The starting design was a 92-residue minibinder against a core-binding (CB) domain-containing protein from Actinomycetes.

Target sequence: MSRDDVAAAQGALLRAVLAGADVPPGFDPEVVRVEAAALLGKRRRIVRDIDPETADALGDRFAELFAEYARGNPRRSGSRFREDAAAFAEWAVEHGHLPRARRRWWRKER

Starting binder: MKISKKELKKLLREAFGVDGDKKKKLSKKSVESIKKIVKNFSDDLSEPDVKFFSMFLEFSFKYLKKDPSEEDREATLESLFEILDEMFDDDD

The predicted pose of the binder on its target:
């Protein structure tokens, strides 16, 4: 295997685990699938901890909707989880899953 | 005790033998040292995290062992850093 083939395989593995691309040959797809699910669950748990009101408002749909959001919005290097939580809440509003609160911060101040 | 991602990257460069006065041959001990360094980075490593990192490192070291040029070590290290950047938060 050439050096270019090694680098390509490493990059393909990264895309498979982080963005849901196909698992490249030579790697165990079960390991990749389980890790991708673990990373999604970690990200979802942190977002729920930061913004429990949004998660509670979505109820049983939170897990599925967060997975949908995450597929279209992978984490960027250097991004913060607080920004991720805010982005998910806005995504849910934009897609009709939450009402557009007229000053969410206003209600939290009460 | 947690270390910063910058300190993690520094320790990984040392383990790969690219950022020091001594050039080392990579070995099974090097792979185990790198795994230990990654585990010390996060108290919250899951079993899937460990299996994934092990798979990536074993694949990478197969080719580093055959042709251990400084350029090859650096390229693999950059790929490892990309994985770490995507998997862990920058802030702390």
């Amino acid at each position: 295997m050439s050096r270019d083939d090694v680098a390509a395989a490493q990059g393909a593995l990264l895309r498979a685990v982080l963005a849901g691309a196909d698992v490249p040959p030579g790697f165990d797809p079960e390991v990749v699938r389980v890790e991708a699910a673990a990373l999604l669950g970690k990200r979802r748990r942190i977002v729920r901890d930061i913004d429990p009101e949004t998660a509670d408002a979505l109820g049983d749909r939170f897990a599925e909707l967060f997975a949908e959001y995450a597929r279209g919005n992978p984490r960027r290097s250097g991004s913060r989880f607080r920004e991720d939580a805010a982005a998910f809440a806005e995504w849910a509003v934009e897609h009709g899953h939450l009402p557009r609160a007229r000053r969410r911060w206003w209600r939290k101040e009460r | 005790m947690k270390i910063s991602k910058k300190e993690l990257k520094k320790l990984l460069r040392e383990a790969f033998g690219v950022d020091g006065d001594k050039k080392k041959k990579l070995s099974k001990k090097s792979v185990e040292s790198i795994k230990k360094i990654v585990k010390n980075f996060s108290d919250d490593l899951s079993e899937p995290d460990v299996k994934f990192f092990s798979m990536f490192l074993e694949f990478s070291f197969k080719y580093l062992k055959k042709d251990p040029s400084e350029e090859d070590r650096e390229a693999t290290l950059e790929s490892l850093f990309e994985i770490l950047d995507e998997m862990f938060d920058d802030d702390d």

The binder's third helix laid Phe52, Met55, Phe56, Phe59 and Tyr63 along a largely nonpolar target surface that included Val6, Leu13, Val17 and Phe27. Its fourth helix covered target Leu14 and Leu18, and its acidic tail reached target Arg75 and Arg80. All structures and outcomes here were computed rather than measured, with each ranking reflecting how a prediction model judged the interface.

## Mutant 1

Phe59 to Tyr with Ile83 to Val ranked about level with the starting baseline. Tyr59 kept target Val6, Ala9 and Phe27 while losing Met1 and Gln10, and Val83 still reached target Leu14. Neither swap was kept.

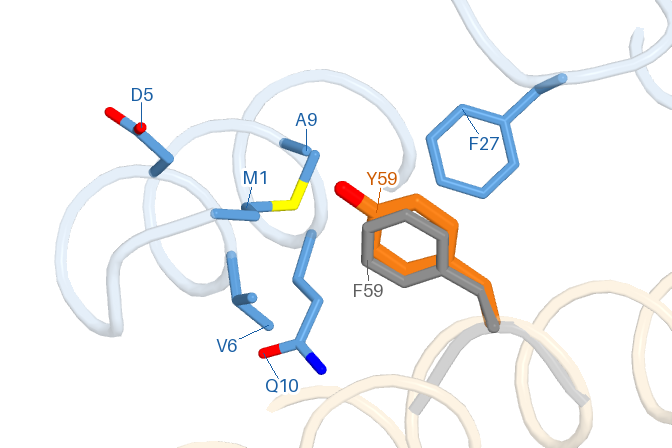
Phe59 to Tyr near target Val6, Ala9 and Phe27, with the old side chain gray, the new one orange and target residues blue. In every panel, a dashed line is a polar contact in that particular model; the description keeps to bonds found in a majority of the models.

## Mutant 2

Phe52 to Asn with Asp89 to Phe ranked far worse. The model could not place this binder reliably, so its contacts are unknown. Losing the ring against target Leu13 and Val17 is a plausible cause, but the tail's salt bridge to target Arg75 was removed too.

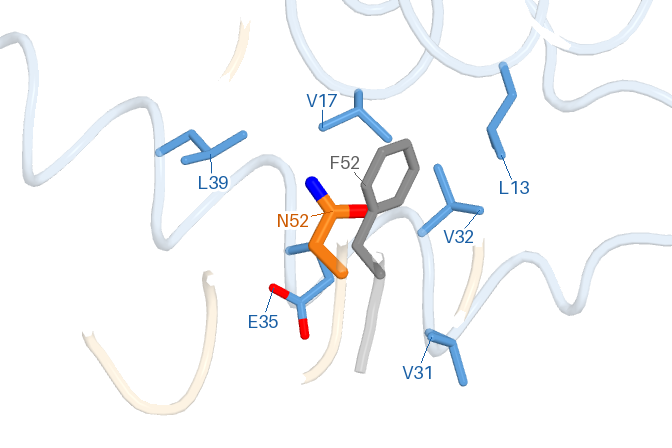
Phe52 to Asn, with target Leu13, Val17 and Glu35.

## Mutant 3

Ile83 to Lys plus Asp91 to Glu underperformed in silico. Lys83 still lay against target Leu14, bringing a charge to a greasy spot, while Glu91 lost the salt bridge to target Arg80. Either could explain the drop.

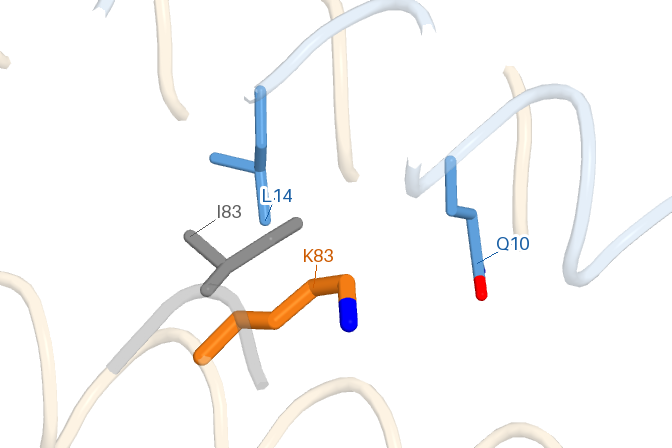
Ile83 to Lys beside target Gln10 and Leu14.

## Mutant 4

Together, Phe52 to Trp and Met55 to Ala ranked lower. Trp52 left target Leu13 and met Phe27 and Val31, while Ala55 kept only target Phe27. The larger ring apparently could not make up for the shortened neighbor.

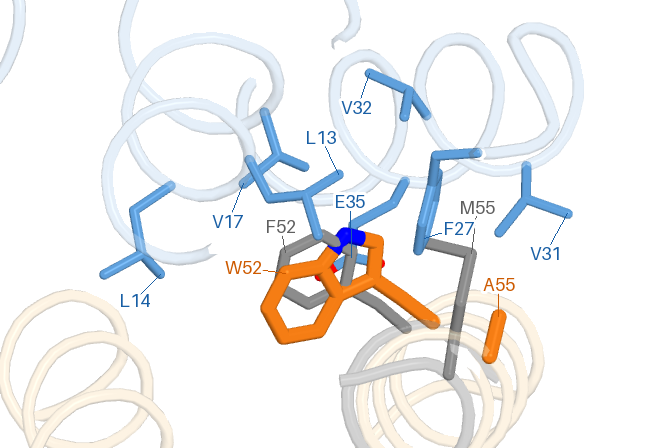
Phe52 to Trp and Met55 to Ala among target Leu13, Val17, Phe27 and Val31.

## Mutant 5

Met55 to Phe with Glu86 to Lys left the ranking essentially unchanged. Phe55 also kept only target Phe27, but Lys86 held target Leu18 and reached Arg75. New packing elsewhere, on target Leu14 and Leu18, may have offset the losses.

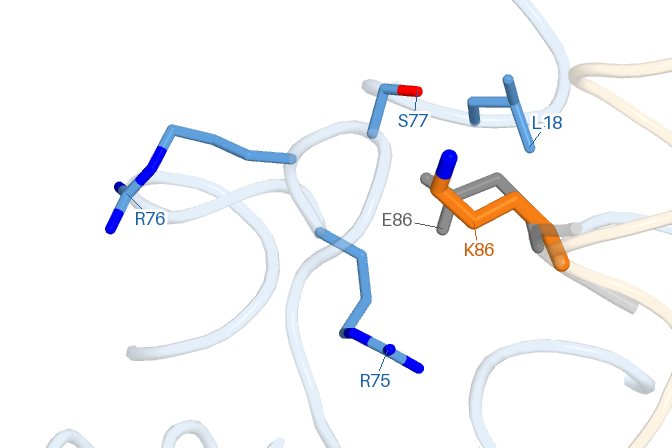
Glu86 to Lys near target Leu18 and Arg75, with the old binder overlaid on the new pose.

## Mutant 6

Phe59 to Trp, alone, ranked about the same as the baseline. The bigger ring covered much the same target patch of Met1, Val6, Ala9 and Phe27, though not Gln10. It was not carried forward.

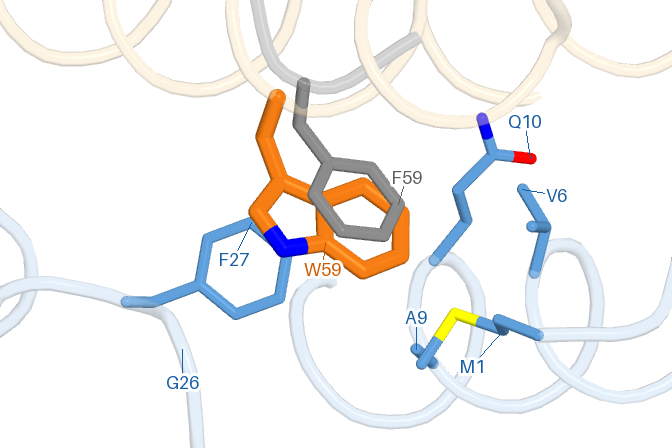
Phe59 to Trp against target Met1, Val6, Ala9 and Phe27.

## Mutant 7

Phe59 to Leu with Asp89 to Pro was expected neither to help nor to hurt. Leu59 retained every target partner except Met1, suggesting that nonpolar bulk can stand in for a ring here. Pro89 traded the salt bridge to target Arg75 for contact with Ile46.

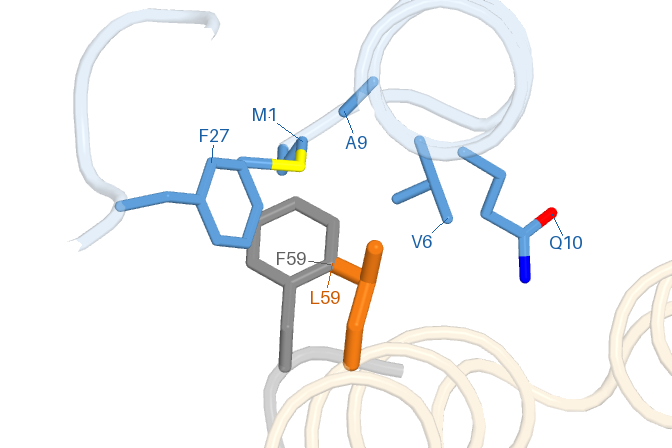
Phe59 to Leu near target Val6, Ala9, Gln10 and Phe27.

## Mutant 8

Asp49 to Glu with Asp72 to Ala ranked worse. Glu49 preserved the links to target Glu35 and Lys42, whereas Ala72 gave up a salt bridge to target Arg3. The third helix also lost contacts with target Ala38, Asp28 and Leu13, perhaps because the longer Glu49 shifted it, though neither swap was isolated.

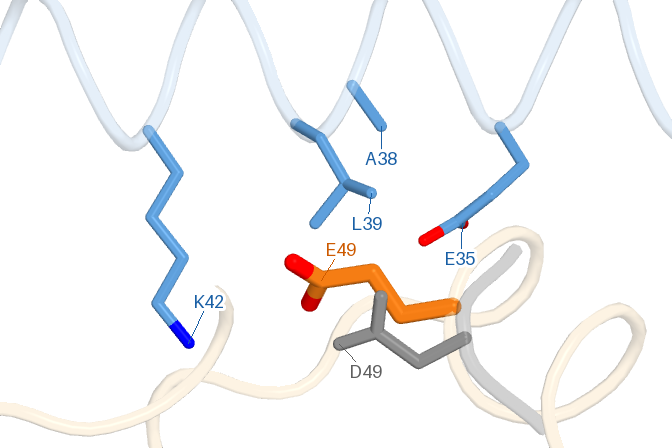
Asp49 to Glu beside target Glu35 and Lys42.

## Mutant 9

Lys51 to Asp plus Asp85 to Thr made no real difference to the ranking. Both positions were peripheral, at most grazing the target before and after. A new salt bridge from binder Asp44 to target Arg45 brought no evident gain.

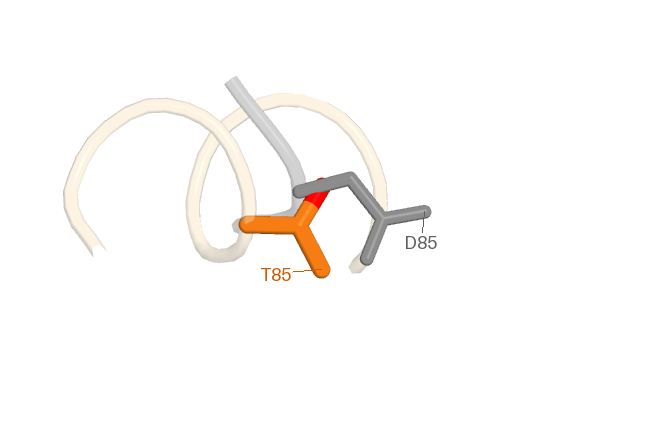
Asp85 to Thr, with the old binder overlaid on the new pose and no target residue close enough to draw.

## Mutant 10

Phe59 to Trp combined with Asp72 to Ala outperformed the starting design in silico and became the baseline. Trp59 rested on target Val6, Ala9, Gln10 and Phe27, leaving Met1, and Ala72 again let go of target Arg3. Since Trp59 alone had been neutral, Ala72 appears to have helped in its company. The contacts do not explain why.

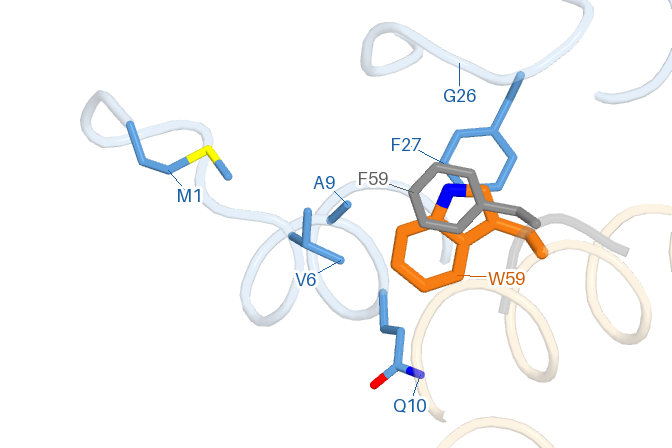
Phe59 to Trp with target Val6, Ala9, Gln10 and Phe27.

## Mutant 11

Asp49 to Arg with Ile83 to Trp ranked far lower than the new baseline. Arg49 paired with target Glu35 but lost the backbone hydrogen bond there and the salt bridge to Lys42. Trp83 left target Leu14 for Glu35. The new polar contacts seem to have been poor substitutes for the old ones.

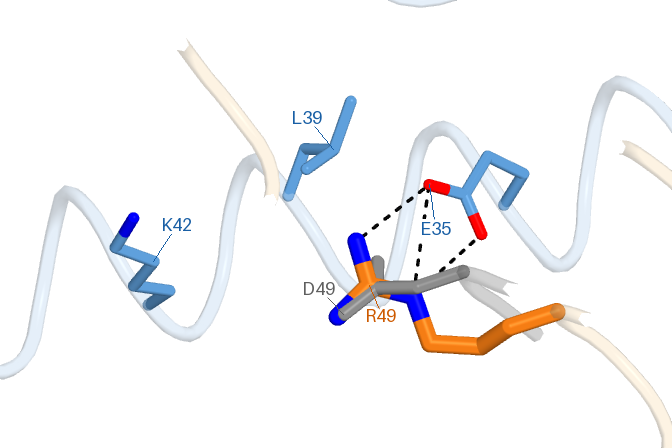
Asp49 to Arg near target Glu35, Leu39 and Lys42.

## Mutant 12

Asp90 to Gly tied roughly with the baseline. This tail position only brushed target Phe81 in either form, so there was probably little to lose.

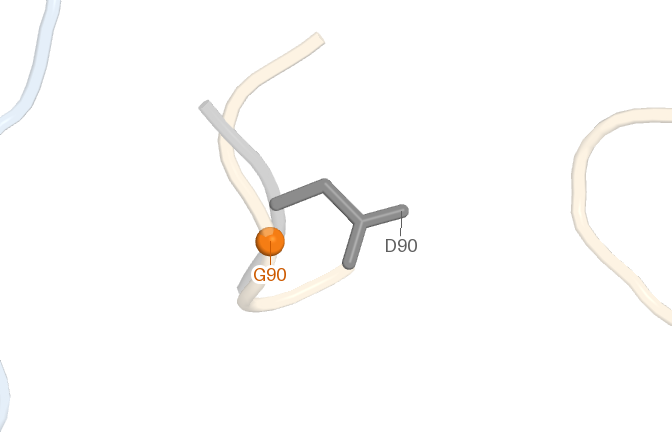
Asp90 to Gly, with no target residue near enough to show.

## Mutant 13

Asp49 to Arg with Glu86 to Val was expected to hurt badly. Arg49 kept the backbone hydrogen bond to target Glu35, but set a positive charge beside Lys42, where a salt bridge had been. Val86 held target Leu18 and lost Leu39 and Arg75. Both Arg49 mutants fell steeply, which points to the charge reversal, although it was never tested alone.

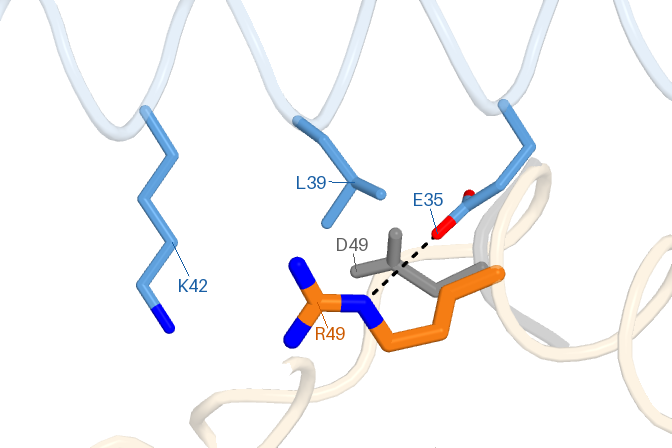
Asp49 to Arg alongside target Glu35 and Lys42.

## Mutant 14

Trp59 to His with Tyr63 to Met underperformed in silico. The smaller, more polar His59 touched only target Phe27, giving up Val6, Ala9 and Gln10, while Met63 stayed on target Val6. The lost packing is a likely cause, but removing the tyrosine may also have mattered.

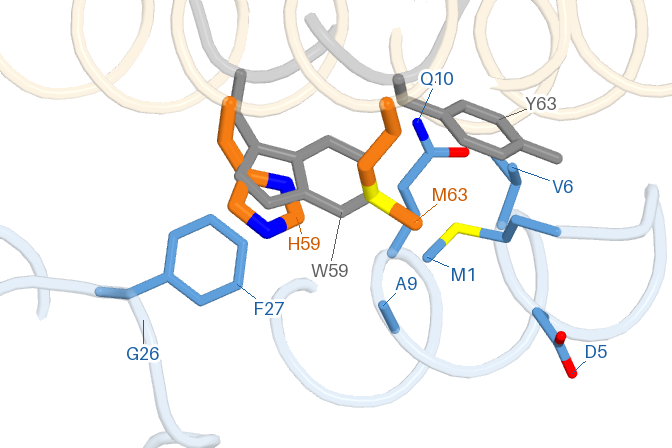
Trp59 to His and Tyr63 to Met near target Val6, Ala9, Gln10 and Phe27.

## Mutant 15

Ser79 to Met ranked worse. The serine had scarcely reached the target, whereas methionine pressed against target Gln10 and Gly11. Meanwhile binder Asp49 lost its salt bridge to target Lys42, and binder Phe52 lost target Val32. Extra bulk here may have nudged the binder off more useful contacts.

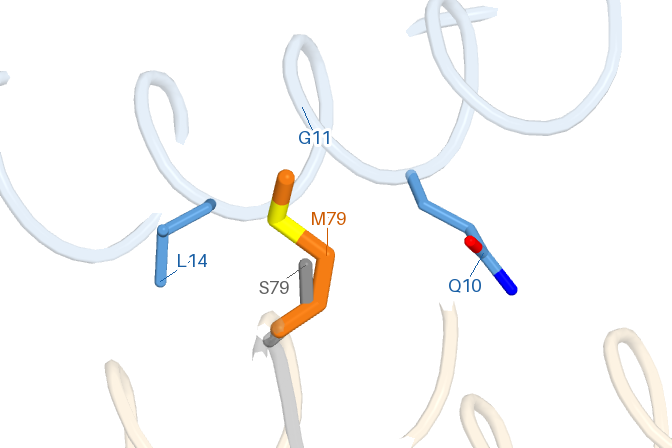
Ser79 to Met beside target Gln10, Gly11 and Leu14.

## Mutant 16

With Asp92 to Leu, the ranking held about steady. The binder's terminal residue merely skimmed target Arg80 either way, and added contact between binder Ile83 and target Leu18 made no apparent difference.

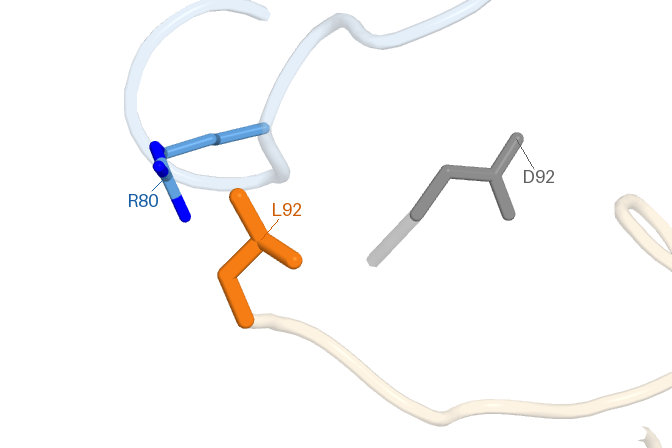
Asp92 to Leu near target Arg80, with the old binder overlaid on the new pose.

## Mutant 17

Ser60 to Asn ranked higher and joined the baseline. Ser60 had hydrogen bonded to target Gln10 in the starting design, but by now hardly reached it. Asn60 restored the bond, probably because its longer amide side chain could span the gap.

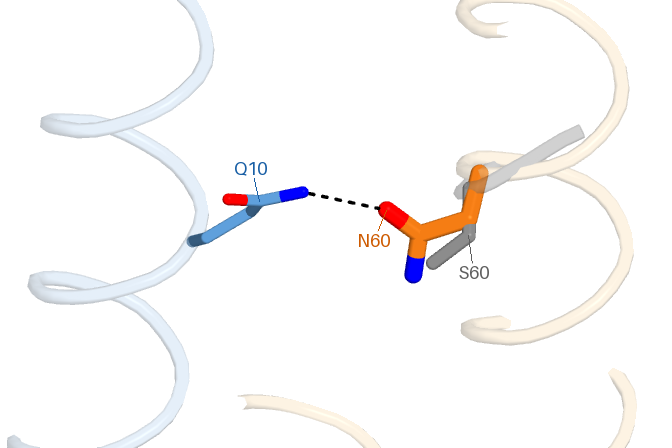
Ser60 to Asn next to target Gln10.

## Mutant 18

Tyr63 to Ile ranked lower than that baseline. Ile63 still met target Val6, but other third-helix residues lost packing against target Gln10, Asp28 and Glu35, despite some new contacts elsewhere. The branched side chain may have seated the helix less well than the flat ring.

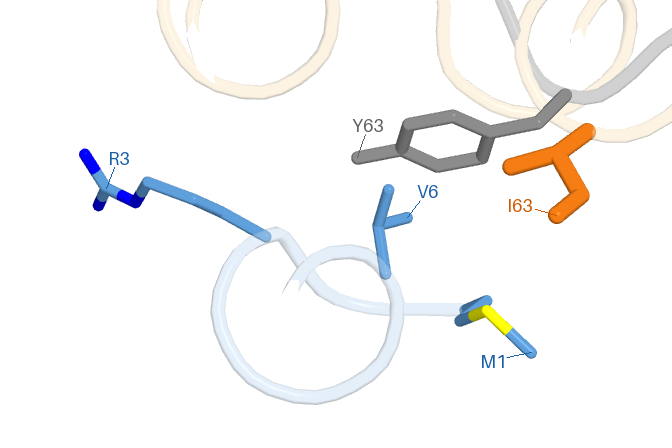
Tyr63 to Ile near target Met1, Arg3 and Val6.

## What the predictions favor

The best design was mutant 17, carrying Phe59 to Trp, Ser60 to Asn and Asp72 to Ala. It ranked far better than the start, and its interface was predicted with confidence.

Final binder: MKISKKELKKLLREAFGVDGDKKKKLSKKSVESIKKIVKNFSDDLSEPDVKFFSMFLEWNFKYLKKDPSEEAREATLESLFEILDEMFDDDD

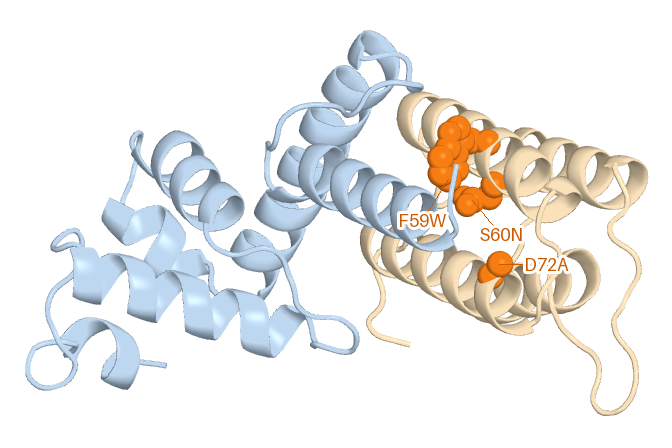
The final complex, with the target pale blue, the binder pale orange and the side chains changed from the start as orange spheres.

The predictions favor a helix of large nonpolar side chains over target Val6, Ala9, Leu13, Val17 and Phe27, supplied here by binder Phe52, Met55, Phe56, Trp59 and Tyr63. Position 59 also accepted Phe, Tyr or Leu. On the neighboring helix, a modest aliphatic residue at binder position 83 suited target Leu14.

Around that core, they favor Asp at binder position 49 facing target Lys42, Asn at 60 bonding to target Gln10, and Ala at 72 when paired with Trp59. Binder tail positions 90 and 92 appeared tolerant of change.

Most losses came from paired swaps, so the cautions are partly inferred. In the binder, the predictions argue against a positive charge at 49, smaller polar residues at 52 or 59, Lys or Trp at 83, Met at 79, and giving up the ring at 63.